# Designing an antibody Fv against ribosomal protein L30

The target is 50S ribosomal protein L30 from Gemmatimonadota: MARNPVVGRQGPGHRAATIPAESEAKTLDVRQTRSSIGHPDTMRRTLRALGIRHHQQTVRVTNTESIRGMLYKVRHLIEVTPA

The starting Fv, numbered sequentially along each chain: VH: EVQLVESGGGLIQPGGSLRLSCVVSGFSIETYAMSWIRQAPGKGLEWVSVIFVSLQTKYADSVKGRFTISRDSSQNTLYLQMNSLRAEDTAVYYCARNNGYFDAWGQGTLVTVSS VL: DIQMTQSPSPLSASVGDRVTITCQASQDISDDLNWYQQKPGKAPKLLIHDASKLEAGVPSRFSGSGSGTDFTFTISSLQPEDIATYYCQQDNSDPDTFGGGTKVEIK

Structure prediction before any mutation:
Amino acid sequence: MARNPVVGRQGPGHRAATIPAESEAKTLDVRQTRSSIGHPDTMRRTLRALGIRHHQQTVRVTNTESIRGMLYKVRHLIEVTPA
Amino acid sequence: EVQLVESGGGLIQPGGSLRLSCVVSGFSIETYAMSWIRQAPGKGLEWVSVIFVSLQTKYADSVKGRFTISRDSSQNTLYLQMNSLRAEDTAVYYCARNNGYFDAWGQGTLVTVSS
Amino acid sequence: DIQMTQSPSPLSASVGDRVTITCQASQDISDDLNWYQQKPGKAPKLLIHDASKLEAGVPSRFSGSGSGTDFTFTISSLQPEDIATYYCQQDNSDPDTFGGGTKVEIK
């Protein structure tokens, strides 16, 4: 039985996410851990393009250079884990 | 310059199938969500489907199970496979770049489903 | 689904008039409301996003306001080239939904 990831280990929203290198994982799970309220509109648009409309929503993405650039833009609002 | 060009529309009988294409230039289809939106003659706009950068897809209830959105990033092209077509699917079909709002649109391609 | 109700529809006005179109959402959508212009035979064009933010290149006579459930789109001085149908659209919740449209005509 797979163990659930430790939620809140890093504390949500205070640390920028570490984005695994392409060699570490081909796919990534991305979860929004902080609200986009009070942040630049470009961050909200980036989350929407990833398919995230709401806090706590998780999406799975391919670990490409362009996707990594998008994740970097929102790194303070998300958590990223190898999938 | 951003361009979206739809093709593949035409006249088809009920129950038939069509595949629409949308060739995109000026941006990479990998980094944006993309949508199909349709407009029946003389009517308003209706969202049809979205594909996100995650490859998650969503569909309007009226087309779910009959339409499939997909993309080919190497060709920078969005697709809509339309099966089991009905008269109420008659519309101009637009592809659009999706930032939550639709900030770039193609010219549309007409699909007519008629006996 | 979130229902979007536009009014008036249709609307007739004279060149130079202030034109106001309202859009009401069936539930709170914050500022996730966008406005599009569609001229006959053409694709829609985004004018305003996030309730009040004017898209680049859009004339300043166009404006938007509101939040929550009630939104307003205004043309401060109607021009002949503004003959079009205007649509609101929410992007707060799936599925994305549009208002029924407001056809603006010059009388």

Every structure and change in binding described here is a computed prediction, not a measurement.

## Around the target's Gly51 and Arg53

If I introduce heavy-chain p.Phe52His, does predicted binding go down? Yes, it drops. In the starting design, this CDR-H2 phenylalanine rests against the target's Gly51, where the absence of a side chain lets a flat ring approach the backbone. Histidine is smaller and more polar, so it may cover that surface less well, but the variant cannot be placed reliably on the target.

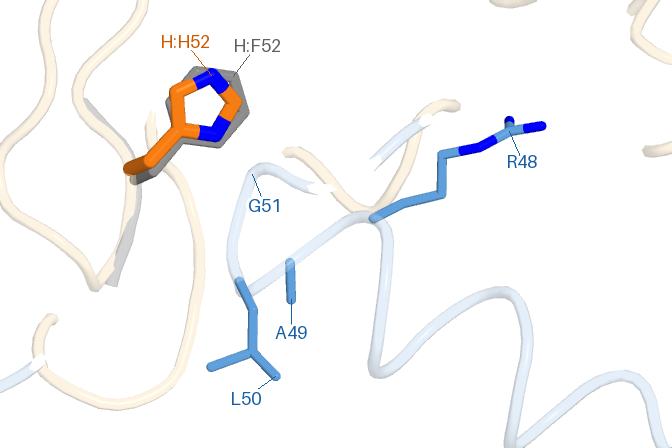
Heavy-chain p.Phe52His near target residues Arg48 to Gly51, with the old side chain gray, the new one orange and the target blue. The close-ups each come from a single predicted structure, whose polar contacts are dashed; some don't hold up in repeat predictions, and the text doesn't count them.

Is it true that heavy-chain p.Phe52Trp + p.Gly100Glu binds about as well as the current lead? No, it is predicted to bind far worse. The ring beside the target's Gly51 grows, and a CDR-H3 glycine that grazes the target's Arg48 gains an acidic side chain. Either could crowd the interface, but with no dependable model of the complex, this is conjecture.

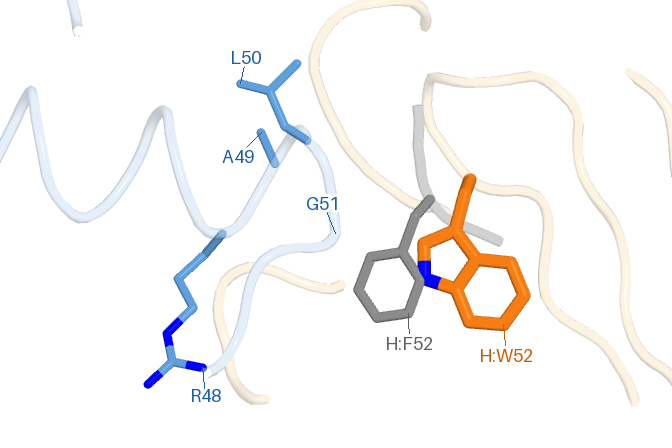
Heavy-chain p.Phe52Trp beside the target's Arg48, Ala49, Leu50 and Gly51.

Would I regret ordering heavy-chain p.Phe52Ile + p.Ser54Thr? Probably, since predicted binding is much weaker. Both edits add branching close to the CDR-H2 backbone, one facing the target's Gly51 and the other its Val61. The binding arrangement becomes uncertain, and this variant alone cannot tell us which edit is responsible.

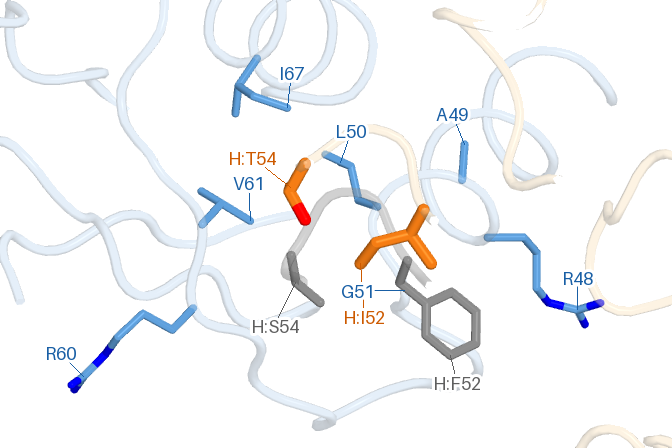
Heavy-chain p.Phe52Ile + p.Ser54Thr, with target residues including Leu50, Gly51 and Val61.

Would you expect light-chain p.Asp94Trp to help the binder engage the target? No, it should hinder engagement severely. This CDR-L3 aspartate forms a salt bridge with the target's Arg53. Tryptophan can stack against arginine but cannot balance its charge. No convincing complex emerges, which suggests that the charge pairing matters or that the ring does not fit.

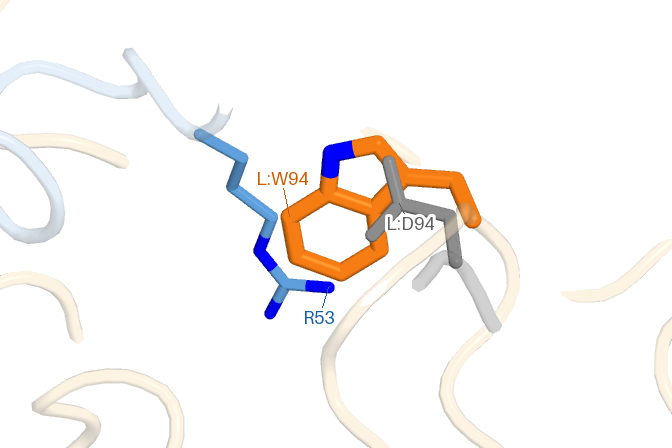
Light-chain p.Asp94Trp beside the target's Arg53.

With heavy-chain p.Phe52Ile alone, does predicted binding fall? Yes, steeply, and again the binder finds no reliable placement. Isoleucine is therefore enough to account for the earlier loss alongside threonine. It is hydrophobic but has no flat face to lay against the target's Gly51, so shape seems to matter here. The starting design remains the current lead.

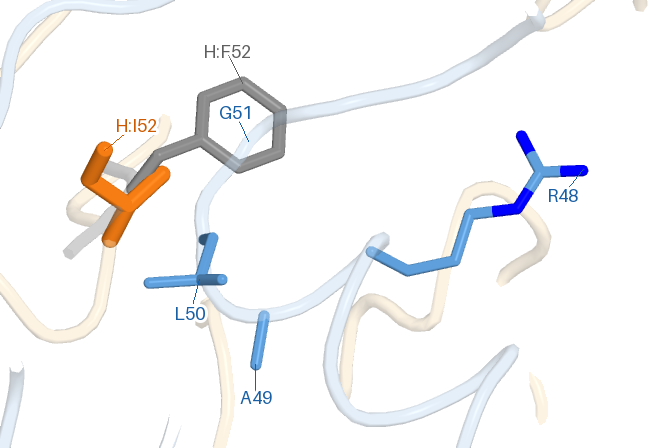
Heavy-chain p.Phe52Ile near the target's Arg48, Ala49, Leu50 and Gly51.

## The target's helices and neighboring loops

Suppose I claim that heavy-chain p.Tyr101Trp and the current lead bind about equally. Is that true? No, the variant is predicted to bind better. Like tyrosine, the new CDR-H3 ring lies against the target's Arg45. Meanwhile, light-chain His49, a framework residue, gains packing and a hydrogen bond with the target's Asp41. The broader ring may seat the two chains more favorably. This variant becomes the current lead.

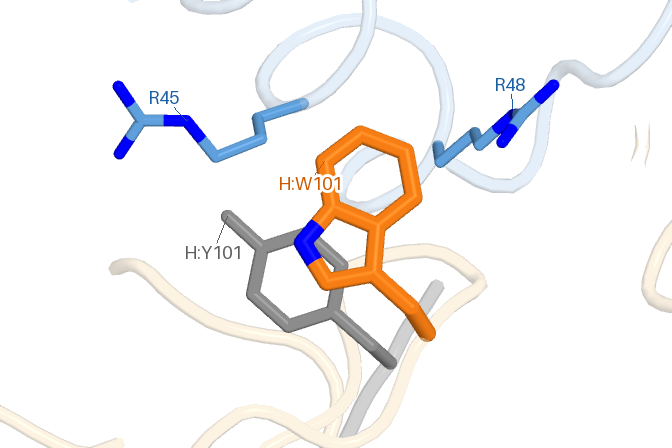
Heavy-chain p.Tyr101Trp with the target's Arg45 and Arg48.

Is heavy-chain p.Ser54Gln + light-chain p.Asp31Pro an order I would regret? No, it improves predicted binding. Glutamine keeps serine's contact with the target's Val61 and also reaches its Leu50, packing there and hydrogen bonding to the backbone. In CDR-L1, proline gives up a salt bridge with the target's Arg44 for nonpolar contact with its Ile37. Either edit could supply the gain, and both are carried forward.

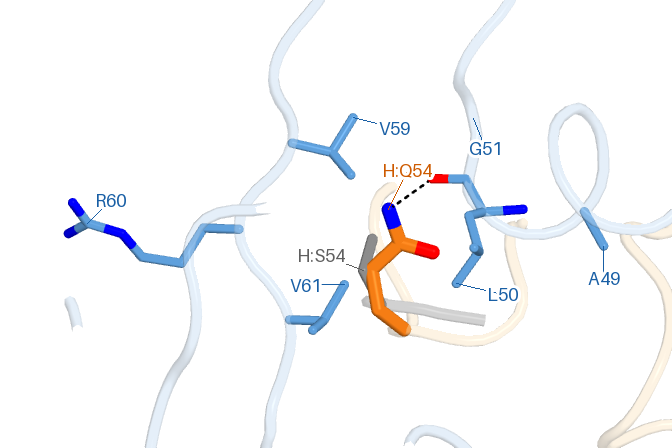
Heavy-chain p.Ser54Gln among target residues including Leu50, Val59 and Val61.

Should heavy-chain p.Thr31Asp + light-chain p.Asp96Asn help engagement? No, the pair is predicted to hinder it. In CDR-H1, threonine only brushes the target's Ala49, and aspartate adds just faint contact with its Ser66 and Met70. In CDR-L3, neutral asparagine loses the salt bridge to the target's Arg53. Heavy-chain Phe52 also slips off the target's Leu50. The lost charge is a plausible cause, though it is not tested alone.

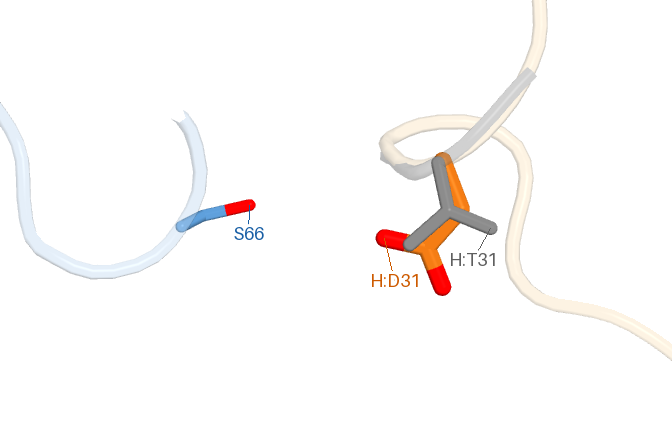
Heavy-chain p.Thr31Asp near the target's Ser66.

If I make light-chain p.Ser93Glu, does predicted binding weaken? No, it holds steady. This CDR-L3 serine skims the target's Arg53, and glutamate skims both that residue and the neighboring His54 without forming a salt bridge. Simply placing an acid near an arginine appears to earn little. The current lead keeps serine.

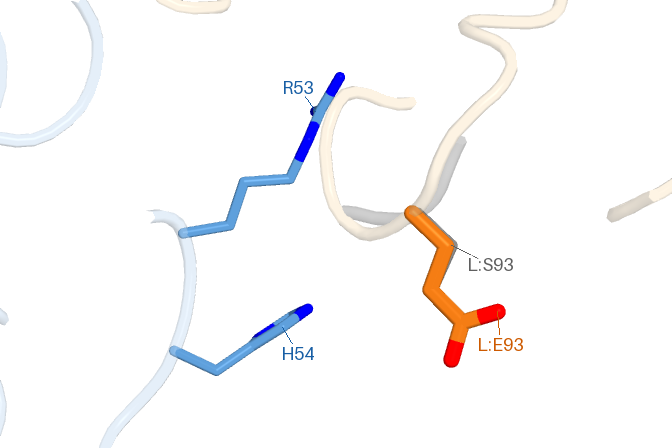
Light-chain p.Ser93Glu near the target's Arg53 and His54.

True or false: heavy-chain p.Asn99Gln binds about as well as the current lead? False, it is predicted to bind worse. Both amides sit against the target's Arg45, so the contacts do not explain the loss. Glutamine's longer, more flexible side chain may cost more to hold in place. Asparagine stays in CDR-H3.

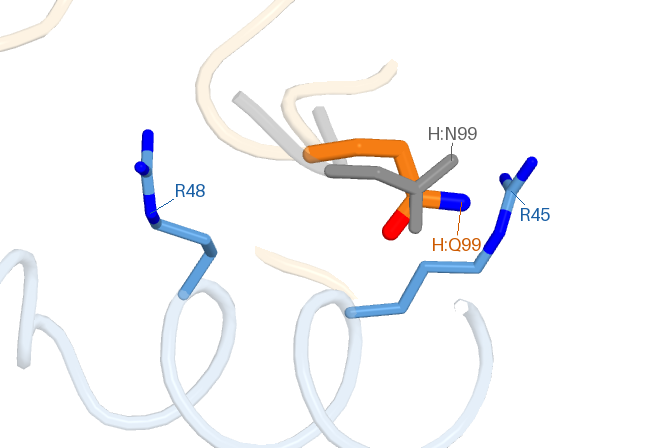
Heavy-chain p.Asn99Gln with the target's Arg45 and Arg48.

## The light-chain loops and their heavy-chain partners

Would I be sorry to have ordered heavy-chain p.Lys58His + light-chain p.Pro31Asp? Probably, as predicted binding falls sharply. Neither lysine nor histidine makes lasting target contact from this CDR-H2 position. Aspartate restores the original salt bridge to the target's Arg44 but gives up proline's packing on its Ile37. That hints at the value of proline, although an indirect effect of histidine cannot be excluded.

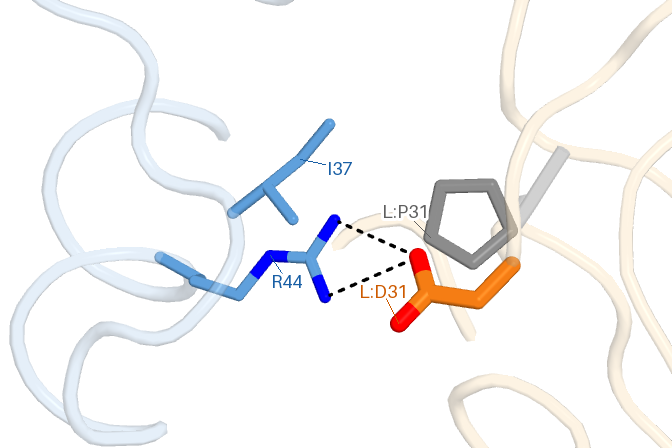
Light-chain p.Pro31Asp with the target's Ile37 and Arg44.

Do you expect heavy-chain p.Gly100Tyr + light-chain p.Asn92Val to aid binding? No, the prediction is much worse, with no trustworthy bound structure. Tyrosine adds a large ring where glycine just reaches the target's Arg48. Valine might disturb CDR-L3 where asparagine makes a backbone hydrogen bond with the target's His54. Both variants that replace heavy-chain Gly100 fare badly, suggesting limited room, but each carries another edit.

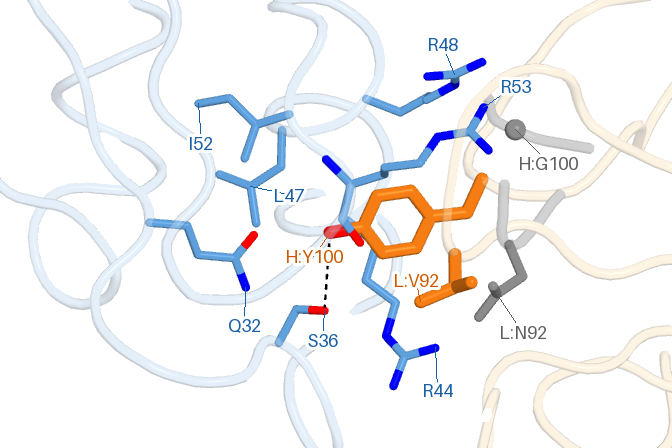
Heavy-chain p.Gly100Tyr + light-chain p.Asn92Val, with target residues including Arg44, Arg48 and Arg53.

Does predicted binding drop with heavy-chain p.Phe52Tyr + light-chain p.Asp50Glu? No, it stays about level. Tyrosine keeps phenylalanine's contacts with the target's Leu50 and Gly51, though not with its Ala49. In CDR-L2, glutamate retains the salt bridge to the target's Arg44 and adds packing there, but is still close to the like-charged target residue Asp41. Both edits preserve the basic chemistry, which may explain the tolerance. Neither is kept.

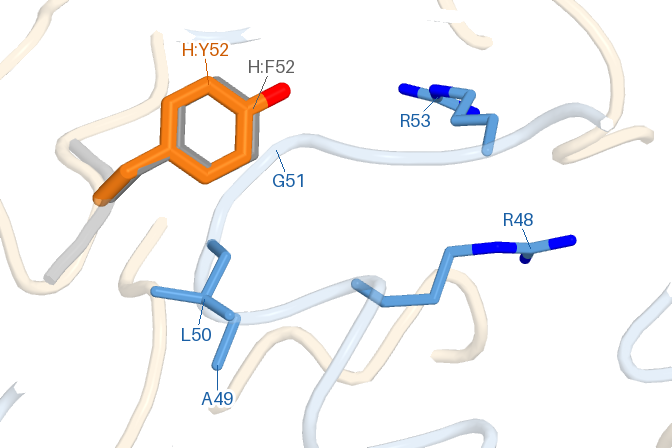
Heavy-chain p.Phe52Tyr near the target's Ala49, Leu50 and Gly51.

Is it fair to say that heavy-chain p.Val53Ile + light-chain p.Pro31Leu matches the current lead? No, predicted binding is weaker. Isoleucine preserves valine's backbone hydrogen bond with the target's Ala49 and its packing on that residue, Leu50 and Met70, while also reaching Ile67. Leucine, however, has only slight contact with the target's Ile37, where proline sits snugly. Losing proline's fit may be the cost, or isoleucine may crowd its patch.

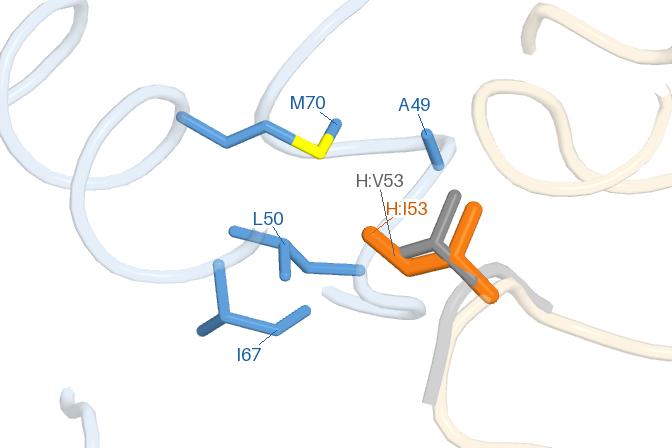
Heavy-chain p.Val53Ile against the target's Ala49, Leu50, Ile67 and Met70.

## CDR-L3 and the CDR-H2 turn

Would ordering light-chain p.Asn92Asp be cause for regret? Not really, since predicted binding is essentially unchanged. The hydrogen bond with the target's His54 survives, as one might expect of a backbone interaction when the side chain keeps its shape. The added charge finds no salt bridge, and heavy-chain Phe52 loses contact with the target's Leu50. The current lead retains asparagine.

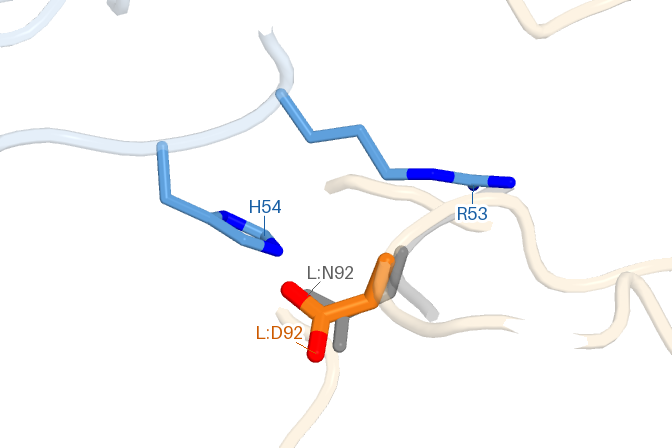
Light-chain p.Asn92Asp beside the target's Arg53 and His54.

Would you expect heavy-chain p.Gln54Thr + light-chain p.Ser93Asn to help? Yes, the pair should improve binding. Threonine loses glutamine's hydrogen bond to the backbone of the target's Leu50 but still packs against that residue and Val61. Asparagine adds slight contact with the target's His54 to serine's brush with its Arg53. These contacts do not clearly explain the gain, though compact threonine may achieve similar packing with less flexibility. Both edits join the current lead.

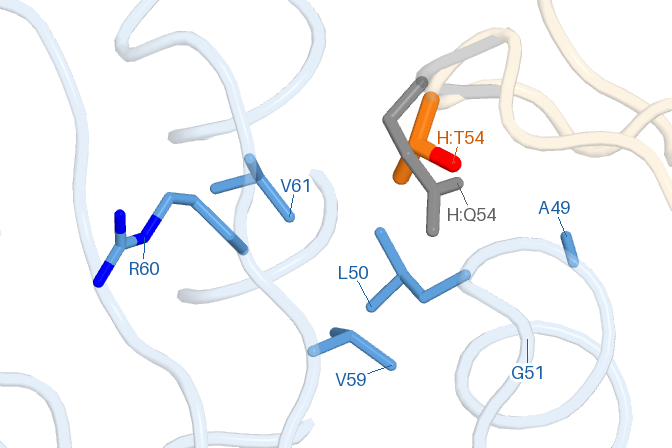
Heavy-chain p.Gln54Thr among target residues including Leu50, Val59 and Val61.

If I add heavy-chain p.Gln56Tyr, does predicted binding decline? Yes, it does. Neither the old nor the new side chain holds a consistent contact with the target, so the contacts offer no explanation. An effect on the shape of CDR-H2 is possible. Glutamine stays.

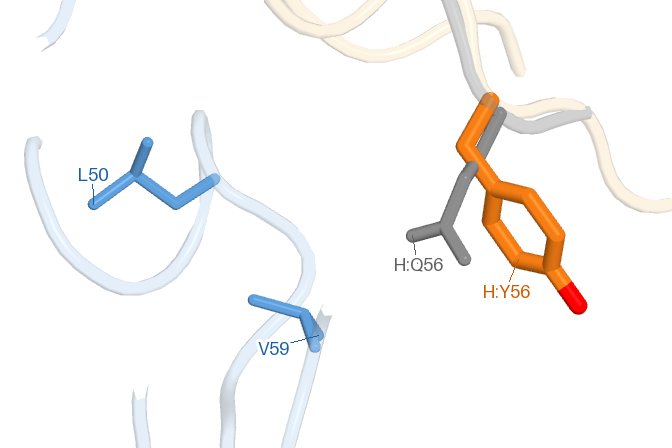
Heavy-chain p.Gln56Tyr with the target's Leu50 and Val59.

Light-chain p.Asp91Tyr binds about as well as the current lead: true or false? False, the variant is predicted to bind better. Tyrosine trades a salt bridge with the target's Arg48 for a hydrogen bond to its Arg44, keeping the backbone hydrogen bond to its Arg53. Light-chain His49 also gains packing against the target's Asp41. With other acids nearby, a ring that fills space may be worth more than another charge. The edit is kept.

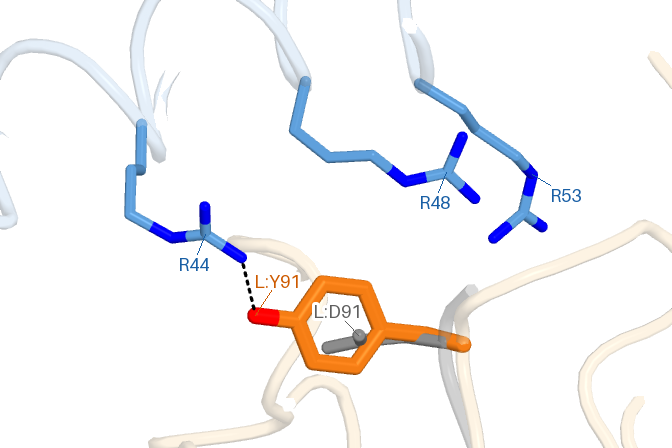
Light-chain p.Asp91Tyr with the target's Arg44, Arg48 and Arg53.

## What this target wants from a binder

The best design overall combines heavy-chain p.Ser54Thr + p.Tyr101Trp with light-chain p.Asp31Pro + p.Asp91Tyr + p.Ser93Asn. It is predicted to bind far better than the starting design, and its interface is modelled with confidence.

Its sequence: VH: EVQLVESGGGLIQPGGSLRLSCVVSGFSIETYAMSWIRQAPGKGLEWVSVIFVTLQTKYADSVKGRFTISRDSSQNTLYLQMNSLRAEDTAVYYCARNNGWFDAWGQGTLVTVSS VL: DIQMTQSPSPLSASVGDRVTITCQASQDISPDLNWYQQKPGKAPKLLIHDASKLEAGVPSRFSGSGSGTDFTFTISSLQPEDIATYYCQQYNNDPDTFGGGTKVEIK

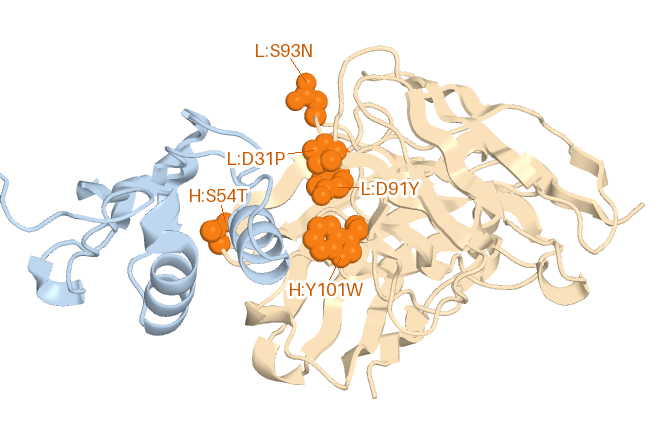
The whole final complex, with the target pale blue, the binder pale orange and side chains that differ from the start as orange spheres.

On the heavy chain, the predictions favor a six-membered aromatic ring at position 52, over the target's Gly51. Compact Val53 and Thr54 cover the nonpolar patch formed by the target's Ala49, Leu50, Val61 and Met70. In CDR-H3, they favor the short amide of Asn99 against the target's Arg45, and the broad ring of Trp101, which in this last model rests against the target's Asp41.

On the light chain, the predictions favor well-placed acids. Asp32 and Asp50 pair with the target's Arg44, Asp94 with its Arg53, and Asp96 with both its Arg48 and Arg53. Light-chain His49 and Lys53 meet the target's Asp41, while light-chain Asn92 and Asn93 hydrogen bond with its His54. Yet not every salt bridge is worth keeping: the favored design has light-chain Pro31 against the target's Ile37, and light-chain Tyr91 reaching its Arg44.

The predictions argue against histidine or isoleucine at heavy-chain 52, glutamine at heavy-chain 99, tyrosine at heavy-chain 56 and tryptophan at light-chain 94. More tentatively, since these edits come only in pairs, they discourage replacing heavy-chain Gly100 or light-chain Pro31, putting tryptophan at heavy-chain 52, and neutralizing light-chain Asp96. Extra acids that find no charged partner bring no predicted gain.